Interviewer: The target is the Lin2345 protein from Listeria: MSDYYLTKKRWQAISTNDRTADGTFFYGVKTTKIFCFPSCKSRLPKKENIVIFHSKEEATSHGFRPCKRCKSGGKSLPDTEWVGNIKAYIEENFAKPLTLQIIADDCHGSPYHLHRTFKRITDITPITYLDNIRIDYAKNQLQNTTLSIELIGKMSGFPNSSHFSTTFKRHTALSPNQFRKEQK

The starting nanobody, numbered sequentially along its chain, is: QVQLVESGGGLVQAGGSLRLSCAASGLLLDAYTNGWFRQAPGKEREFVAAIIQGGMEVYADSVKGRFTISRDNSKNTQYLQMNSLKPEDTAVYYCAALGRRAAISVSRVDYWGQGTQVTVSS

Backbone model:
């Protein structure tokens, strides 16, 4: 009998950081794909985003990775896996107002450590990676829709039209409007 | 098996309101860009509204300020609240699921509903 439900007892263990529950189950966070001990001091996830695992092997087989903070996998997360999680986070959240601090908090690291590790492994900064994702998204919308330039900028996560136009031109050598017109 | 099922369409007088629902099964709506498109008689299917990455709501200019898209993840259902309806809003309305980074266009929709008729009389 498999019992993967977030019961009241399991929720109480998670919400109170109950160390005595460690080893009886793990919880995964669907939005980040990280699994933790019940005692983990990380931000308490919403109940709807929690899945229960009975072993770390079960969690990894479902694509969840150990938490760097509580070390639910028994050792520190390798830097390459952590960078993979950071990329996935950026790809899932690029339209939101992201800062290095926000990315670091949600990926369970410090801004300086995250920045240096990401750059060492990928040769670019996390913010440059974010910009690349946003610009690729904007190009796709410009080429394949009639949505206004202003709306596409907002959809791509840029705070205002000026920032969007400047960043887009820096990446493509064309303004968004010029880019759309030349694709005809 | 993925299914998107629209409901809530019907006949309404100009200035009236309708609320469309789209219940999803076989996929989780919050893993997709969720959208509504519509097709008036003799016209091509056109974009109406979407919820994109990060929960941002996007609207076609013709419906902005009158229509509101929303999603209830606990029911795996998205909604289109249509206020101040005009005869030009008369169409079959389709809910749609697109890849999270897909262009919001008819050709990029992964899954369509069967559609629900909305008729706005003068």
């Amino acid at each position: 009998m498999s019992d993967y439900y977030l019961t009241k007892k399991r929720w109480q263990a998670i919400s109170t950081n109950d160390r005595t529950a460690d080893g009886t189950f793990f919880y995964g966070v669907k939005t980040t794909k990280i699994f933790c001990f019940p005692s983990c001091k990380s931000r308490l996830p919403k109940k709807e985003n929690i899945v229960i695992f009975h072993s770390k092997e079960e969690a990894t087989s479902h694509g969840f990775r150990p938490c760097k903070r509580c070390k639910s996998g028994g050792k520190s997360l390798p830097d390459t896996e952590w960078v993979g999680n950071i990329k996935a986070y950026i790809e899932e959240n690029f339209a939101k107002p992201l800062t290095l601090q926000i990315i670091a908090d949600d990926c369970h690291g410090s801004p300086y450590h995250l920045h240096r590790t990401f750059k060492r492994i990928t040769d670019i900064t996390p913010i440059t990676y974010l910009d690349n994702i946003r610009i690729d998204y904007a190009k796709n919308q410009l080429q394949n829709t009639t949505l206004s330039i202003e709306l596409i900028g907002k959809m791509s996560g840029f705070p205002n039209s000026s920032h969007f136009s400047t960043t887009f031109k820096r990446h493509t050598a064309l303004s968004p409007n010029q880019f759309r017109k030349e694709q005809k | 098996q993925v299914q998107l099922v629209e409901s809530g369409g019907g006949l309404v007088q100009a200035g009236g309101s309708l609320r469309l629902s789209c219940a999803a099964s076989g996929l989780l709506l919050d893993a997709y860009t969720n959208g509504w498109f519509r097709q008036a008689p003799g016209k091509e299917r056109e974009f109406v509204a979407a919820i994109i990455q990060g929960g941002m709501e996007v609207y076609a200019d013709s419906v902005k300020g009158r229509f509101t898209i929303s999603r209830d993840n606990s029911k795996n259902t998205q909604y289109l609240q249509m206020n101040s309806l005009k005869p030009e809003d008369t169409a079959v309305y389709y809910c749609a699921a697109l890849g999270r980074r897909a262009a919001i266009s008819v050709s990029r929709v992964d899954y369509w509903g069967q559609g629900t008729q909305v008729t706005v009389s003068s």

Designer: All structures here, and all verdicts on whether binding rises, falls or holds, are computed rather than measured.

Interviewer: What does Q53L/R101D do to the nanobody?

Designer: It gives a predicted loss. In CDR2, Gln53 hydrogen-bonds to the backbone of target Glu91 and Glu92 and rests against Glu92 and Phe94, while leucine keeps only the Glu92 packing. In CDR3, Asp101 retains arginine's backbone hydrogen bond to target Asn140. Its negative charge may suit a site with glutamates poorly, but either mutation could be responsible.

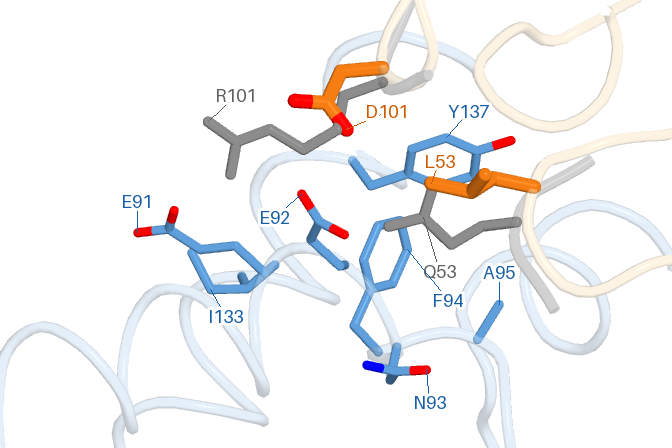
Q53L/R101D near target Glu91, Glu92, Phe94 and Tyr137, with old side chains gray, new ones orange and target residues blue. Throughout, dashed lines are the polar contacts of just the one model drawn; the text follows the consensus of the predictions, so the two can differ.

Interviewer: How about Q53K/I104H?

Designer: A large predicted loss, with no reliable placement of the nanobody. The original Ile104 in CDR3 lies against target Met155 and hydrogen-bonds through its backbone to Gln141. Histidine may be too polar there, though Gln53 is replaced as well.

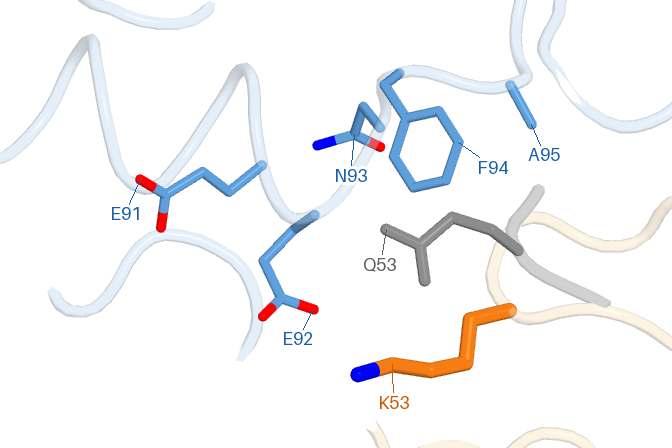
Q53K overlaid on the earlier design's pose, beside target Glu91, Glu92 and Phe94.

Interviewer: And Y59F/I104M?

Designer: That pair brings a predicted loss. Binder residue 59 only grazes target Leu151, with or without its hydroxyl. Met104 keeps the backbone bond to target Gln141 but leans on Leu147 instead of Met155, so giving up the Met155 contact may be the cost.

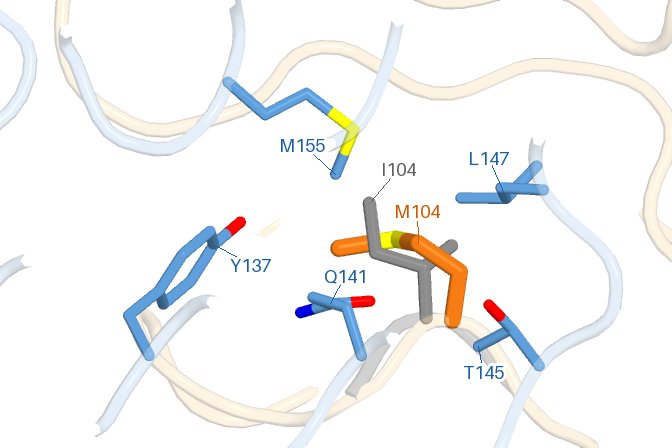
I104M among target Gln141, Leu147 and Met155.

Interviewer: What comes of I104L/S105L?

Designer: The predicted loss is large, and the bound arrangement is too uncertain to read. Beforehand, Ile104 meets target Met155 and Ser105 just brushes Asn144 and Thr145. A bulky hydrophobe might sit badly by those polar residues, but this trial cannot separate the two leucines.

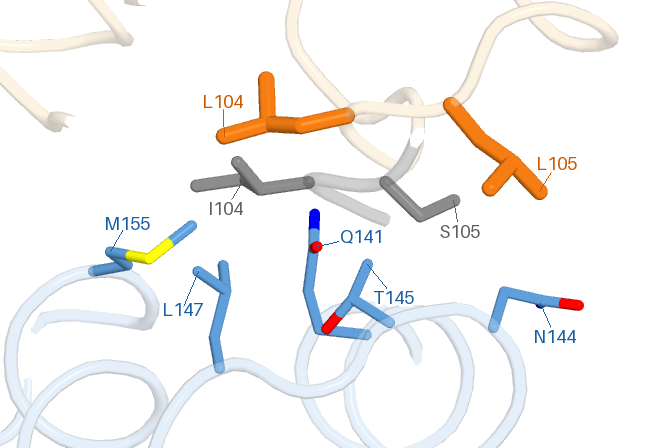
I104L/S105L with target Asn144, Thr145, Leu147 and Met155.

Interviewer: How does V58G/Y59F fare?

Designer: Predicted binding is about unchanged, so the starting design remains the current lead. Glycine gives up most of Val58's packing against target Leu151 and Met155, and residue 59 stays marginal. Elsewhere, binder Ala103 loses target Asn140, but framework Phe47 reaches target Leu151 and binder Lys64 forms a salt bridge with target Glu150. These shifts may cancel out.

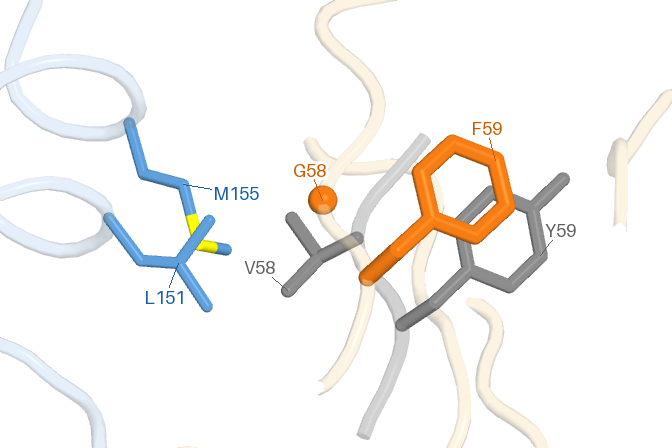
V58G/Y59F beside target Leu151 and Met155.

Interviewer: What about Q53P/R108S?

Designer: A predicted gain, and it becomes the current lead. Pro53 gives up glutamine's hydrogen bonds and only skims target Ala95, while Ser108 drops arginine's hydrogen bond to target Asn144. Meanwhile, binder Arg101 settles against target Ile133 and Tyr137. The loops may be seating better overall, and the lost bonds appear dispensable.

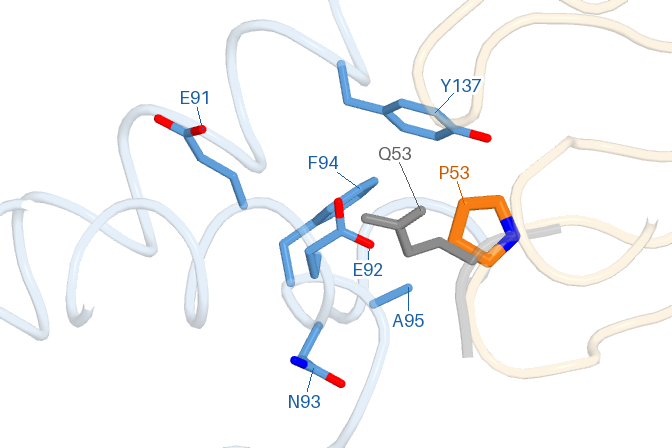
Q53P near target Glu91, Glu92, Ala95 and Tyr137.

Interviewer: From there, what does I52E/P53G do?

Designer: It produces a large predicted loss. Ile52 in CDR2 presses against target Met155, whereas glutamate hardly reaches Ala95, and Gly53 has no lasting contact. Trading a hydrophobic contact for a charge probably hurts, and glycine may also loosen the loop.

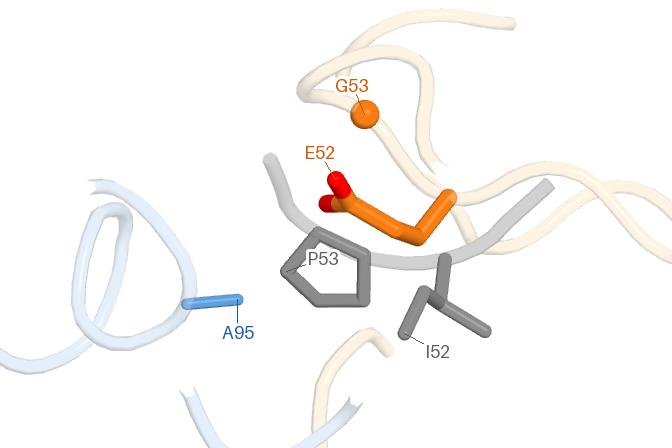
I52E/P53G near target Ala95, with the old binder overlaid on the new pose.

Interviewer: And M56S/S105Q?

Designer: Again, a large loss is predicted. Met56 in CDR2 lies along target Lys154 and Met155, and the short serine holds neither. Gln105 makes fuller contact with target Asn144 than serine does. The missing methionine packing is a plausible cause, though extra bulk at 105 could contribute.

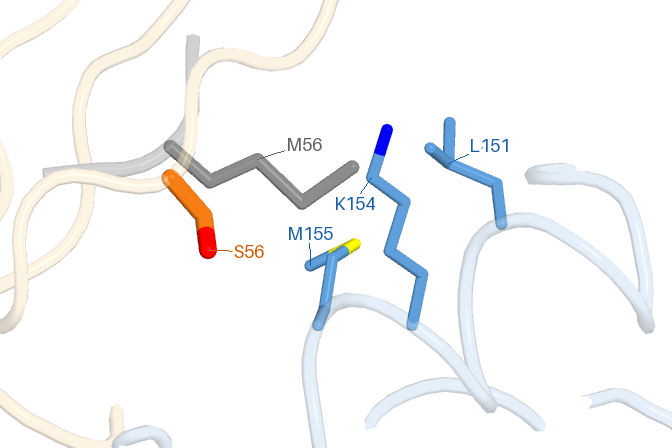
M56S beside target Leu151, Lys154 and Met155.

Interviewer: What happens with I104L/V106A?

Designer: This yields a predicted gain, and both mutations join the current lead. Leu104 keeps the backbone bond to target Gln141 and the Met155 contact while adding Leu147. Residue 106 has no stable contact either way. Leucine's broader reach may explain the gain, although it is not isolated. That also casts suspicion on S105L in the earlier pairing, allowing for the different background.

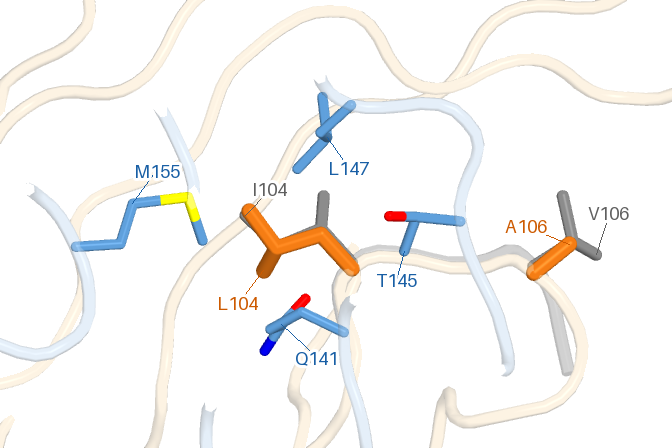
I104L/V106A with target Gln141, Leu147 and Met155.

Interviewer: How does A103L/L104H turn out?

Designer: As a large predicted loss, without a trustworthy model of the complex. In the current lead, Ala103 nestles against target Asn140, Gln141 and Asn144, where leucine may not fit. Histidine also replaces the leucine bridging target Leu147 and Met155, and it has now featured in two large predicted losses.

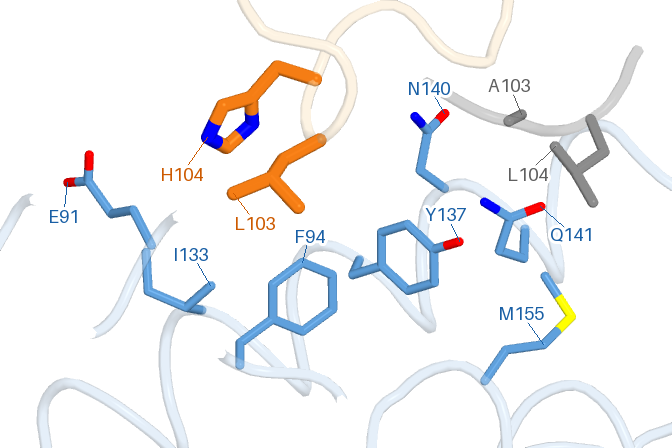
A103L/L104H overlaid on the earlier design's pose, near target Asn140, Gln141 and Met155.

Interviewer: What about G54A/S108Q?

Designer: A gain is predicted, making this the current lead. Gly54 only grazes target Lys96, whereas alanine, with its added methyl, rests on Ala95. Gln108 hydrogen-bonds to target Asn140, where the shorter serine has no steady partner. Binder Val58 takes over target Leu147 from Phe47, and binder Arg101 loses target Tyr137. Either mutation could supply the benefit.

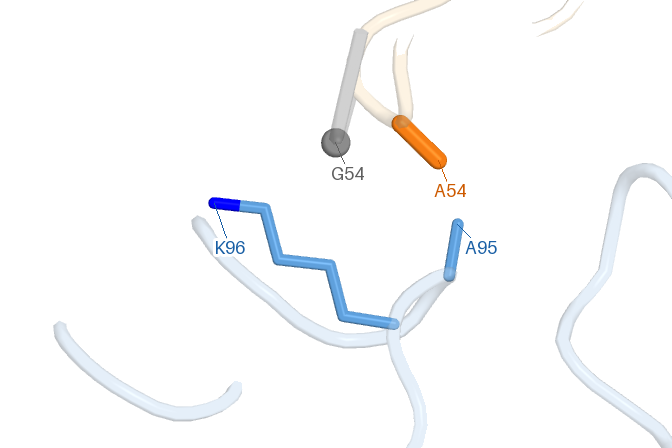
G54A beside target Ala95 and Lys96.

Interviewer: What follows from R100N/L104A?

Designer: A large predicted loss, leaving no dependable binding position. Arg100 in CDR3 hydrogen-bonds to the backbone of target Glu92, which asparagine may be too short to reach. Alanine is likewise probably too small to span target Leu147 and Met155 as leucine does.

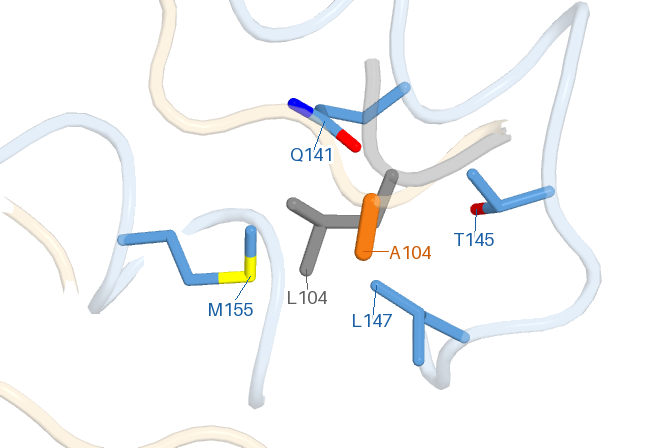
L104A overlaid on the earlier design's pose, among target Gln141, Leu147 and Met155.

Interviewer: And R100G/A102P?

Designer: Here too the predicted loss is large, and the new contacts cannot be assigned. Glycine removes the side chain that reaches target Glu92. Ala102 hydrogen-bonds through its backbone to target Gln141, and proline, which restricts the backbone and lacks an amide hydrogen, could disrupt that arrangement.

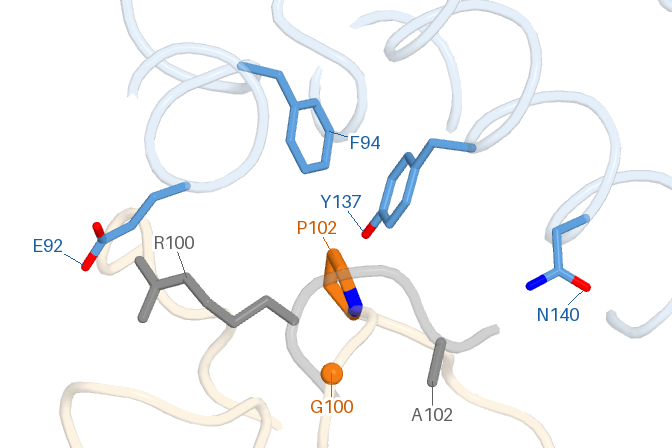
R100G/A102P overlaid on the earlier design's pose, near target Glu92, Tyr137 and Asn140.

Interviewer: How does A54Y/A103S compare?

Designer: It shows a predicted loss. Tyr54 exchanges target Ala95 for packing against Asn93 and Lys96, plus a hydrogen bond to Asn93. Ser103 keeps target Asn140 and Gln141 but loses Asn144. With contacts both made and broken, the cause is unclear.

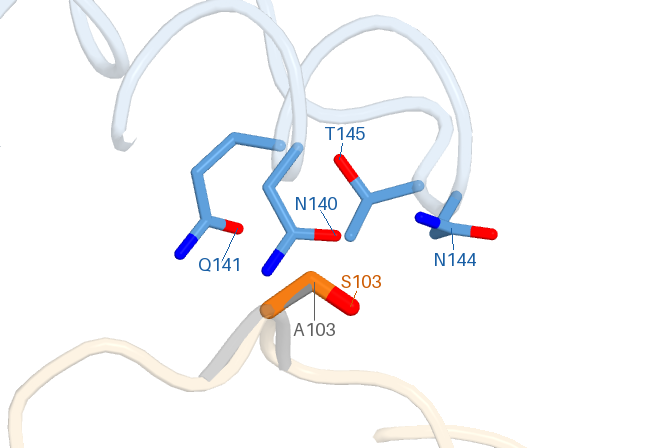
A103S with target Asn140, Gln141 and Asn144.

Interviewer: What does A54N/L104Y do?

Designer: It leads to a large predicted loss, and the nanobody cannot be placed with confidence. Asparagine puts a polar group where alanine meets target Ala95. Tyrosine may be too big for leucine's spot against target Leu147 and Met155.

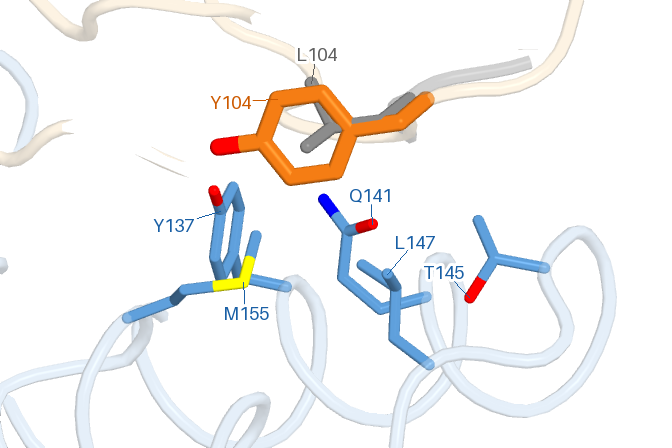
L104Y overlaid on the earlier design's pose, among target Gln141, Leu147 and Met155.

Interviewer: Which design is best overall?

Designer: The one carrying Q53P/G54A/I104L/V106A/R108Q, a large predicted gain over the start with a confidently modelled interface: QVQLVESGGGLVQAGGSLRLSCAASGLLLDAYTNGWFRQAPGKEREFVAAIIPAGMEVYADSVKGRFTISRDNSKNTQYLQMNSLKPEDTAVYYCAALGRRAALSASQVDYWGQGTQVTVSS

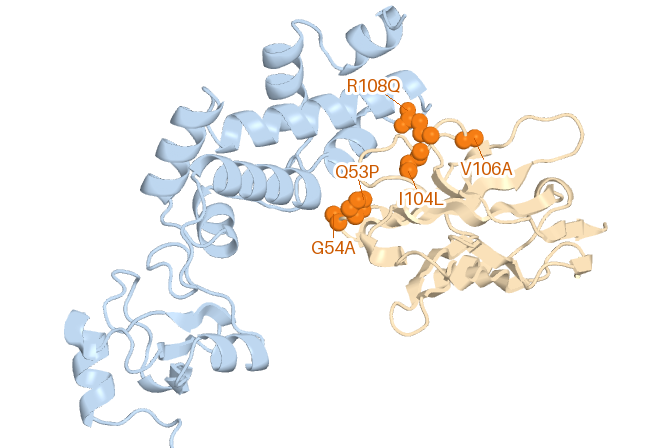
The whole final complex, with the target pale blue, the binder pale orange and side chains that differ from the start as orange spheres.

Interviewer: What does this target want from a binder?

Designer: The predictions favor hydrophobic cover for the target's Leu147, Leu151 and Met155 patch, supplied by binder Ile52, Met56, Val58 and Leu104. Of these, Val58 appears the most expendable. Position 104 seems to need a medium, branched aliphatic side chain.

They also favor a CDR3 lying close along target Asn140, Gln141 and Asn144. Binder residues 101, 102 and 104 provide backbone hydrogen bonds, small Ala103 and Ser105 pack closely, and Gln108 adds a hydrogen bond. Binder Arg100 reaches the backbone of target Glu92, Arg101 lies against target Phe94 and Ile133, and the compact Ala54, following Pro53, meets target Ala95.

Since the mutations come in pairs, what to avoid is an inference. The predictions disfavor acidic residues at 52 or 101, short side chains at 56 or 100, larger polar ones at 54, proline at 102, bulk at 103 or 105, and methionine, histidine, alanine or tyrosine at 104.